Antibody substitutions against a MerR family transcriptional regulator

The target is a MerR family transcriptional regulator: MAMTTPTITRYTIGEASRRSGFSMDTLRYYEKIGLLVDVDRSSTGHRCFTDEDLGWLGTLKCLRDTGMPVADMLAFAELTRAGDHTIPQRVALLESHHARVSEHIADLRTKHDGIAAKIAWYRGVLDG

The starting antibody Fv, with heavy (HC) and light (LC) chains each numbered sequentially: VH: EVTLKESGPALVKPTQTLTLTCTFSGFTLDPSVLRFGWIRQPPGKALEWLANIIGPDLKFYNPSLKNRLTISKDTSKNQVVLTMTNMDPVDTATYYCAREGYLAFDVWGQGTMVTVSS VL: DIQMTQSPSSLSASVGDRVTITCLASEDILNELAWYQQKPGKAPKLLIYAADNLQSGVPSRFSGSGSGTDYTLTISSLQPEDFATYYCQQSFNLPLTFGGGTKVEIK

Here is the predicted structure of the unmutated complex.
Amino acid sequence: MAMTTPTITRYTIGEASRRSGFSMDTLRYYEKIGLLVDVDRSSTGHRCFTDEDLGWLGTLKCLRDTGMPVADMLAFAELTRAGDHTIPQRVALLESHHARVSEHIADLRTKHDGIAAKIAWYRGVLDG
Amino acid sequence: EVTLKESGPALVKPTQTLTLTCTFSGFTLDPSVLRFGWIRQPPGKALEWLANIIGPDLKFYNPSLKNRLTISKDTSKNQVVLTMTNMDPVDTATYYCAREGYLAFDVWGQGTMVTVSS
Amino acid sequence: DIQMTQSPSSLSASVGDRVTITCLASEDILNELAWYQQKPGKAPKLLIYAADNLQSGVPSRFSGSGSGTDYTLTISSLQPEDFATYYCQQSFNLPLTFGGGTKVEIK
Repeated sequence: MAMTTPTITRYTIGEASRRSGFSMDTLRYYEKIGLLVDVDRSSTGHRCFTDEDLGWLGTLKCLRDTGMPVADMLAFAELTRAGDHTIPQRVALLESHHARVSEHIADLRTKHDGIAAKIAWYRGVLDG
Repeated sequence: EVTLKESGPALVKPTQTLTLTCTFSGFTLDPSVLRFGWIRQPPGKALEWLANIIGPDLKFYNPSLKNRLTISKDTSKNQVVLTMTNMDPVDTATYYCAREGYLAFDVWGQGTMVTVSS
Repeated sequence: DIQMTQSPSSLSASVGDRVTITCLASEDILNELAWYQQKPGKAPKLLIYAADNLQSGVPSRFSGSGSGTDYTLTISSLQPEDFATYYCQQSFNLPLTFGGGTKVEIK
């Protein structure tokens, strides 16, 4: 029996884009600035993404969609690459981001209530 | 009711070390998760970012001022402290403390004018 | 470092005018741009974050637009309290950098 290694699934940049929710241009830019590192290339020079790359992109997508600045995402990426001794700093960065998102959610809830009050006011005008 | 207030000397001699303190209050979030920055503005000139602190230990500095800046946060005193070594007349500016909220500096202190002169 | 170039450096306008201020970044900043207003002797005040999001409590006559390297602050109908200096700031990459400012003066 020949020894086998686990098969590593490879994704094109178009497939990585669809699965991650980032545009292909954003993925190219993220590689340029160091948010993505060590992205493999095919024999024809096309980018090949792994499941590990997609997992990382999933993390970046969550951070970006909740409003983390790219500078902070770069800091997080650098900390992650530096090894497990940086886990406390990564937690601090994520806790700070989570708190800022919580403040934003609270502000949106207030604005949502204001809209409901405005609707009620206009409905009162219509009924008058 | 959220406030930031800078304090420190108004006059510093060249080569001396400047220490500025920002006292914050009125935030509902735990002080340990608050993000702060220091920004300065020379008279009649543009704003220049100096440093940020995120959480207790994550610190970022403007590389143009390399090794002159130290930022720290003391959550027990509700303070952020900036130290800037080897002051020079070109460092004369108003120094602002600011909180980095969602995607921008959304709360600013009044600023403190620091003059560096013989 | 990302250079932020504001234009014009100053302008004169009358109450009721539409005012447009531009900010050019030396590289793509992916909409990580804020606009601040500063009156003499006062701290900056946040107007716009993430290129086009209006900060809470800022009048709706202020708006932001743009993408990539080119960003614009617009005041649709200038009011007396809007005479101030305006700054853009990118948060895409460290060091954080500000534009040189645009002073809006009464005509």

All structures and binding outcomes here come from computation, and none has been measured.

1. The first trial is HC R35M, in CDR-H1. The arginine forms a salt bridge with target D72 and lies against S96 and the similarly charged R100. The variant is predicted to bind worse, so the starting sequence remains the working design. It has no reliable modelled pose, but a plausible cost is that methionine offers D72 no polar partner.

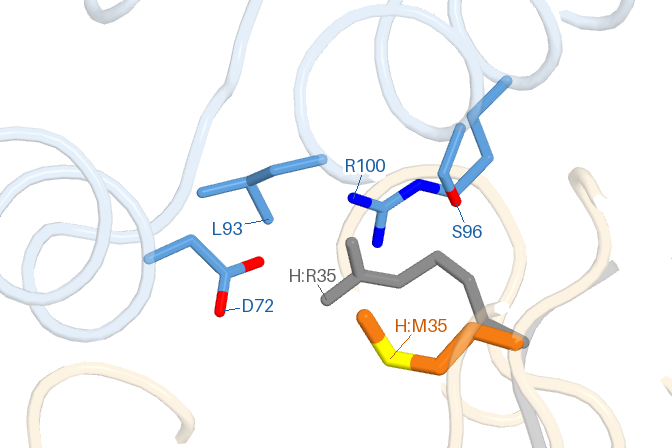
HC R35M near target D72, S96 and R100, with the old side chain in gray, the new one in orange and target residues in blue. Throughout, dashed lines are the polar contacts of just the one model drawn; the text follows the consensus of the predictions, so the two can differ.

2. HC Y102E replaces a CDR-H3 tyrosine that touches target T66, G67 and H104 and hydrogen bonds to the T66 backbone. Computed binding goes down, and the substitution is dropped. The new contacts are uncertain, though this patch probably suits a largely nonpolar side chain better than a carboxylate, which is costly to take out of water.

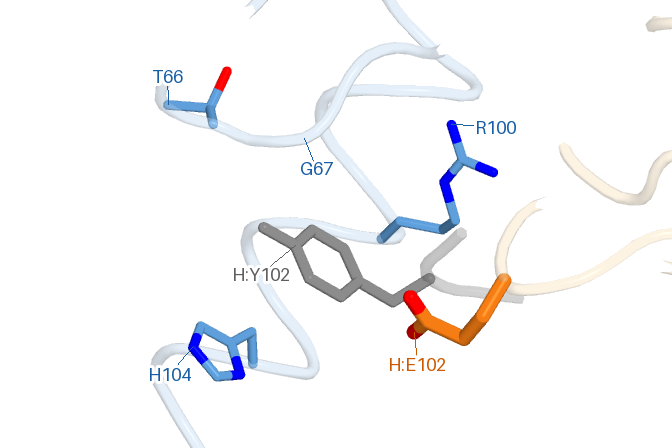
HC Y102E with target T66, G67, R100 and H104.

3. HC V33Y enlarges a CDR-H1 residue that rests on target E95 and A99 while its backbone hydrogen bonds to S96. It comes out behind in the prediction, and valine stays. The complex cannot be placed with confidence. With the backbone so near the target helix, there may be too little room for a ring.

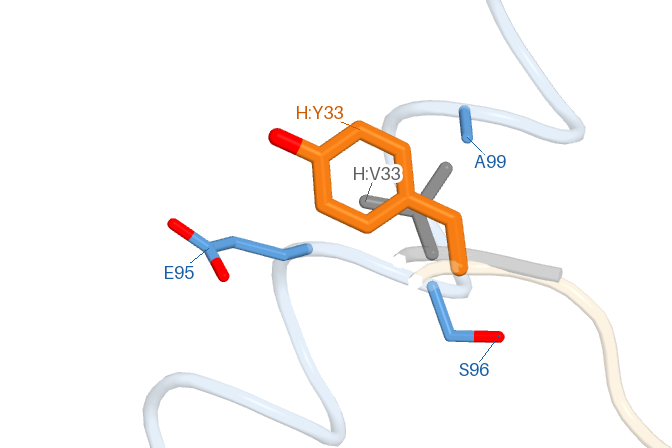
HC V33Y beside target E95, S96 and A99.

4. LC F92V changes a CDR-L3 phenylalanine that contacts target Y29 and V70 and shares a backbone hydrogen bond with A71. Predicted binding is stronger, and this becomes the working design. Valine keeps the V70 contact and the backbone bond but gives up Y29. A lost contact does not itself explain a gain; perhaps the smaller side chain lets the loop settle more easily.

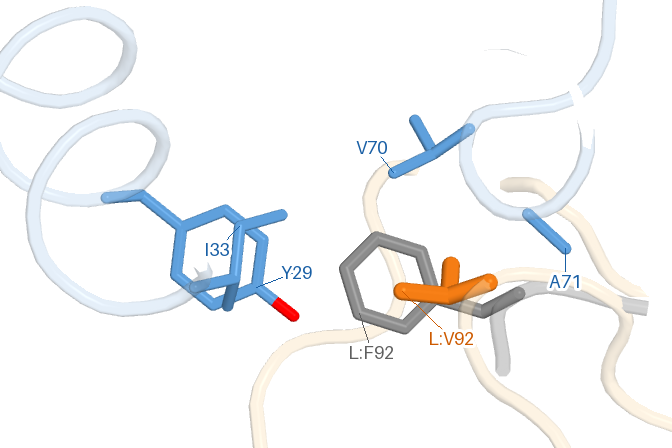
LC F92V with target Y29, I33, V70 and A71.

5. This trial combines HC L29S and HC Y102L. The CDR-H1 leucine lies against target A99 and E103, and the tyrosine, in the current model, against G67 and H104. The pair is predicted to bind better, and both are carried forward. HC S29 hydrogen bonds to target E103, while HC L102 contacts G67, R100 and H104. Elsewhere, HC L58 picks up target A92 and HC I54 loses target L93. A hydroxyl seems a better neighbor for glutamate than leucine is, but this trial alone cannot divide the credit.

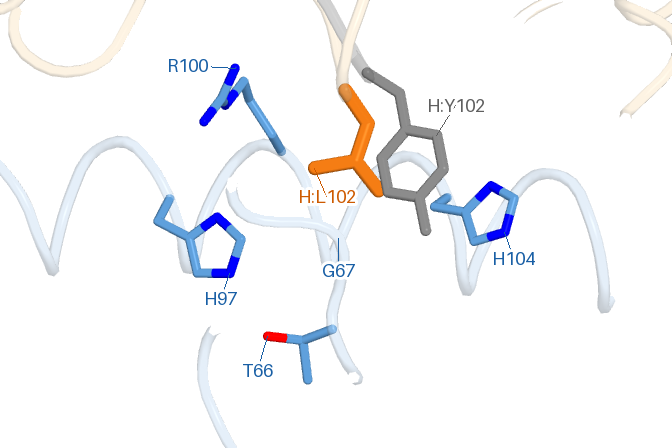
HC Y102L among target T66, G67, H97, R100 and H104.

6. HC R35E and LC E32M are made together. The arginine pairs with target D72. The CDR-L1 glutamate pairs with target R64, contacts P69 and V70, and hydrogen bonds to the V70 backbone. Predicted binding is far weaker, and neither is kept. No dependable pose emerges. Both salt bridges are presumably lost, and the new glutamate may repel D72, although each substitution's share is unknown.

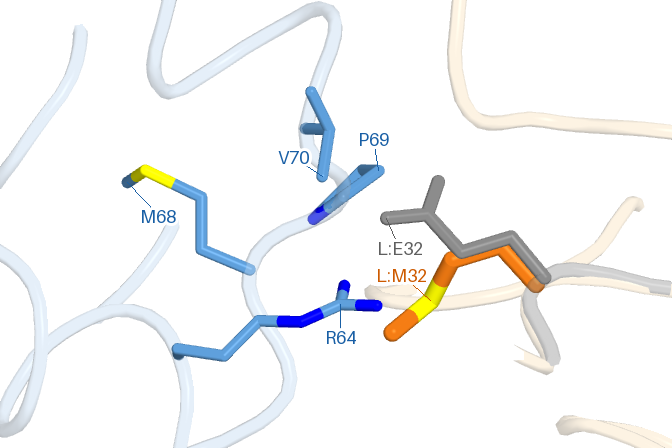
LC E32M, laid onto the earlier design's pose, with target R64, M68, P69 and V70.

7. HC L58S shortens a CDR-H2 leucine that sits against target Q89, A92 and L93. Computed binding goes down sharply, so leucine is retained. Serine only grazes Q89 and A92, and target S96 now contacts HC I54 in place of HC R35. The likely problem is that a small polar residue cannot cover the hydrophobic surface around target L93.

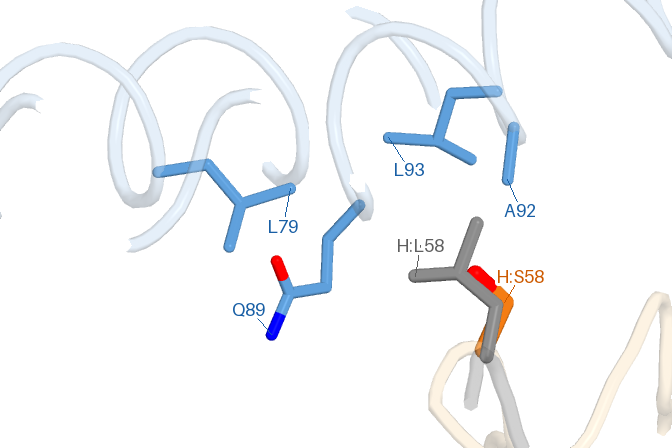
HC L58S facing target L79, Q89, A92 and L93.

8. HC R99E is paired with LC S91A. The CDR-H3 arginine makes a salt bridge with target E103, while the CDR-L3 serine only brushes P69, V70 and A71. The variant comes out far behind in the prediction and is set aside. Its pose is too uncertain to read. Repulsion between the new glutamate and target E103 is a reasonable guess, but losing the serine hydroxyl could also matter.

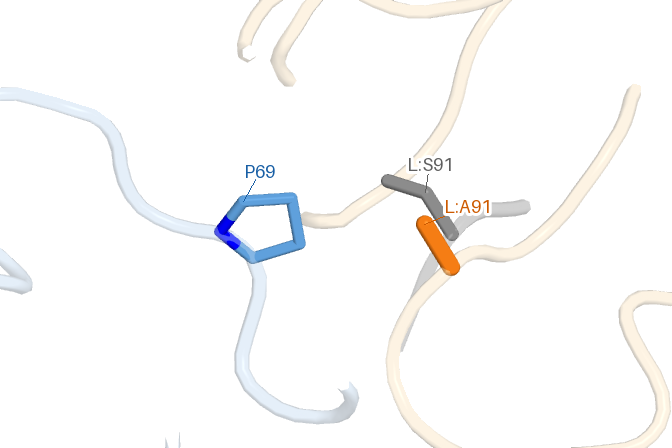
LC S91A next to target P69.

9. LC L94R replaces a CDR-L3 leucine that leans on target A71. The substitution is computed to be favorable and joins the working design. Arginine still lies against A71, and it adds a hydrogen bond to that residue's backbone and a salt bridge with D72. HC I54 also regains target L93, while HC L58 loses A92. Arginine probably suits the site because its long stem preserves the packing while its charged tip reaches the acid.

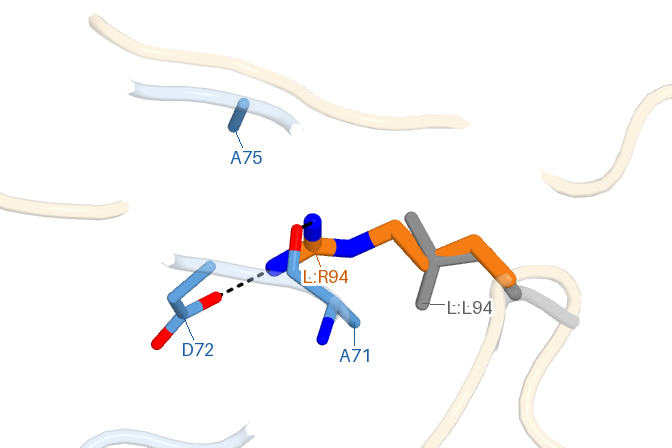
LC L94R with target A71, D72 and A75.

10. HC R99Y and HC G101D both alter CDR-H3, where the arginine pairs with target E103 and the glycine backbone hydrogen bonds to R100. Predicted binding is about the same, and the working design stands. The tyrosine finds no stable contact, and the aspartate hardly reaches R100. HC V33 loses target E95, and HC R35 is no longer close to target R100. Relief of that like-charge pairing might offset the losses, but the contacts do not settle it.

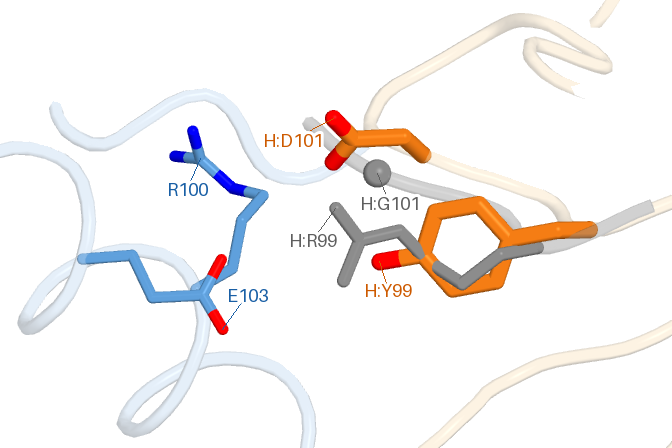
HC G101D and HC R99Y near target R100 and E103.

11. HC L102Y restores the starting tyrosine where leucine now touches target G67 and R100. Computed binding is essentially unchanged, so leucine stays. Tyrosine contacts G67 and H104, while HC R35 loses target S96 and HC R99 loses its salt bridge with E103. Either side chain appears to serve here. That suggests HC L29S drove the gain in trial 5, although the background has since changed.

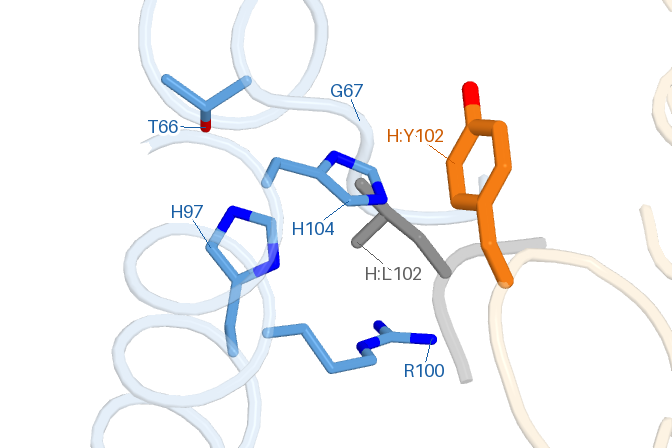
HC L102Y among target T66, G67, H97, R100 and H104.

12. HC G101A adds a methyl group to the glycine whose backbone bonds to target R100. It comes out level in the prediction and is not adopted. Alanine makes only glancing contact with R100. HC L102 gains target P69 and HC L103 gains D72, but the links from HC R35 to target R100, HC R99 to E103 and LC L30 to R64 disappear. The added packing may roughly balance those losses.

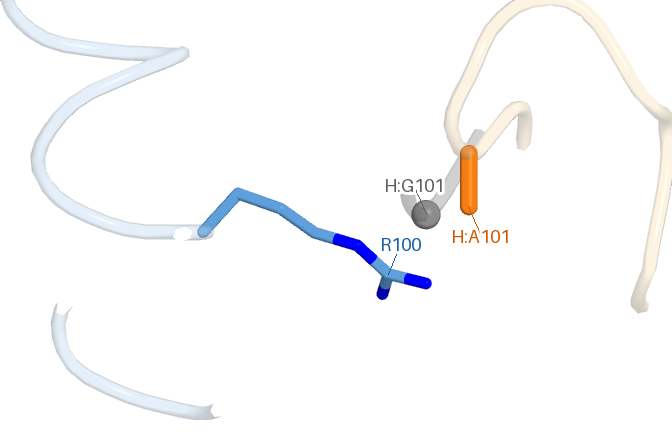
HC G101A beside target R100.

13. HC L103I comes with LC V92W. The CDR-H3 leucine rests on target P69, and the valine touches V70 and bonds through its backbone to A71. This variant is predicted to bind far worse and is discarded. Isoleucine leaves P69 and merely skims G67 and R100, while tryptophan keeps valine's contacts and adds target Y29. HC L102 gains a backbone hydrogen bond to target R100, and LC L30 loses its bond to R64. Uncovering P69 could be costly, and so could a bulky ring at LC 92, in line with trial 4, but the effects cannot be separated.

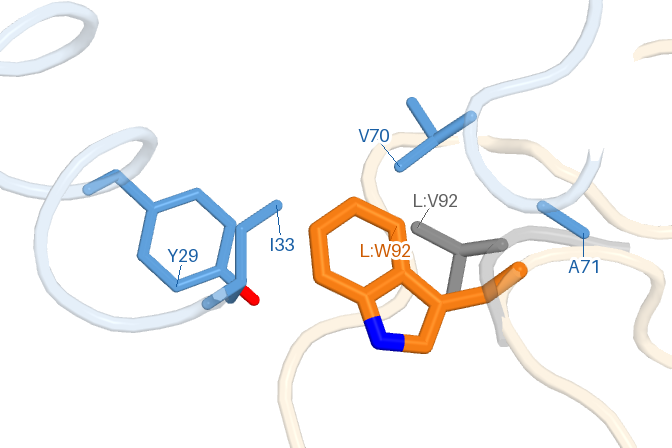
LC V92W with target Y29, I33, V70 and A71.

14. HC R35Y replaces the arginine that pairs with target D72 and lies against S96 and R100. Predicted binding hardly moves, and arginine remains. Tyrosine hydrogen bonds to D72 and contacts both D72 and R100, while LC E27 and LC V92 pick up target Y29. Compared with methionine in trial 1, this suggests that a hydrogen bond donor can stand in for the charge. However, LC R94 now also pairs with D72, which may make the exchange easier.

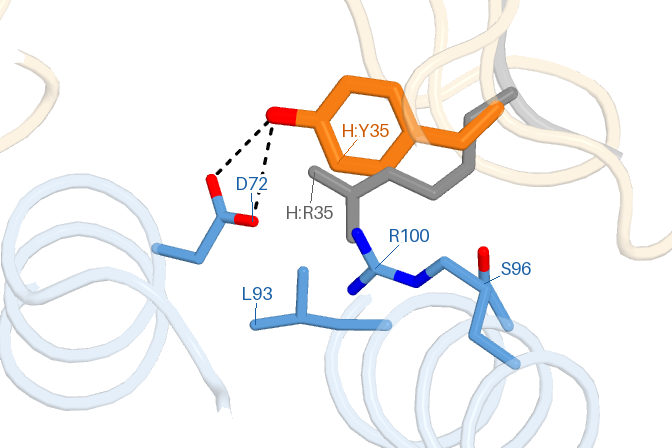
HC R35Y near target D72, L93, S96 and R100.

15. LC N93L changes a CDR-L3 asparagine that scarcely reaches target A71 and L74. Computed binding goes up, and the substitution enters the working design. Leucine settles against target I33, and LC E27 gains a hydrogen bond to target Y29. The likely benefit is that a loosely engaged polar residue gives way to a hydrophobic contact.

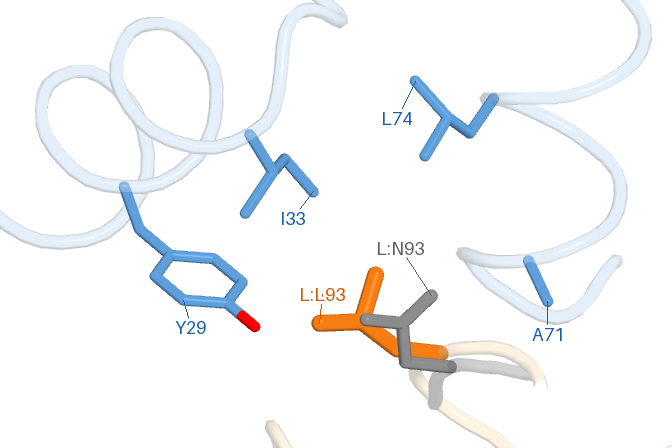
LC N93L with target Y29, I33, A71 and L74.

16. LC E32M is tried alone, replacing the glutamate that pairs with target R64, touches P69 and V70, and hydrogen bonds to the V70 backbone. It is computed to be unfavorable, so glutamate stays. Methionine still lies against R64 and P69, and HC L103 gains target G67, but the salt bridge and the V70 interactions are gone. Packing alone apparently cannot replace the carboxylate. The drop is smaller than in trial 6, which suggests HC R35E added to that loss.

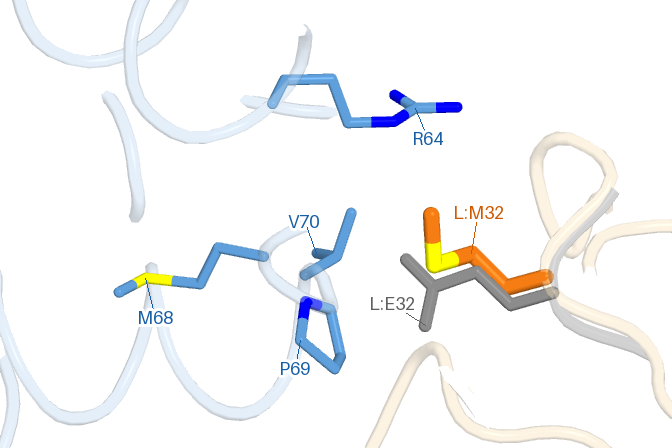
LC E32M beside target R64, M68, P69 and V70.

The best design overall is the one from trial 15, carrying HC L29S, HC Y102L, LC F92V, LC N93L and LC L94R: VH: EVTLKESGPALVKPTQTLTLTCTFSGFTSDPSVLRFGWIRQPPGKALEWLANIIGPDLKFYNPSLKNRLTISKDTSKNQVVLTMTNMDPVDTATYYCAREGLLAFDVWGQGTMVTVSS VL: DIQMTQSPSSLSASVGDRVTITCLASEDILNELAWYQQKPGKAPKLLIYAADNLQSGVPSRFSGSGSGTDYTLTISSLQPEDFATYYCQQSVLRPLTFGGGTKVEIK

It is predicted to bind far better than the starting antibody, with moderate confidence in the modelled interface.

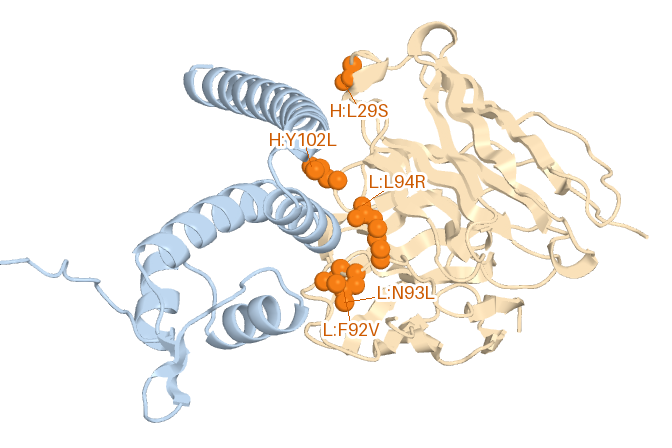
The whole final complex, with the target in pale blue, the binder in pale orange and side chains that differ from the start as orange spheres.

Against this target, the predictions favor polar partners for its charged residues. Glutamate at LC 32 serves target R64 and the V70 backbone. Target D72 is best met by arginine at LC 94 together with a hydrogen bond donor at HC 35, either arginine or tyrosine. A small polar residue at HC 29 appears to suit target E103, though that evidence is indirect.

The predictions also favor hydrophobic cover: leucine at HC 58 over target L93, leucine at LC 93 against target I33, and leucine or tyrosine at HC 102 by target G67 and H104. Leucine at HC 103 on target P69 may matter too, but it is never varied alone. Where the binder's backbone bonds to the target at HC 33 and LC 92, compact valine is preferred. HC 99 and HC 101 tolerate some change without a predicted gain.

The changes to avoid, going by the predictions, are large rings at HC 33 or LC 92, a small polar residue at HC 58, methionine at HC 35 or LC 32, and glutamate at HC 102. Glutamate at HC 35 or HC 99, facing target D72 or E103, also looks unfavorable, although each is tested only alongside another substitution.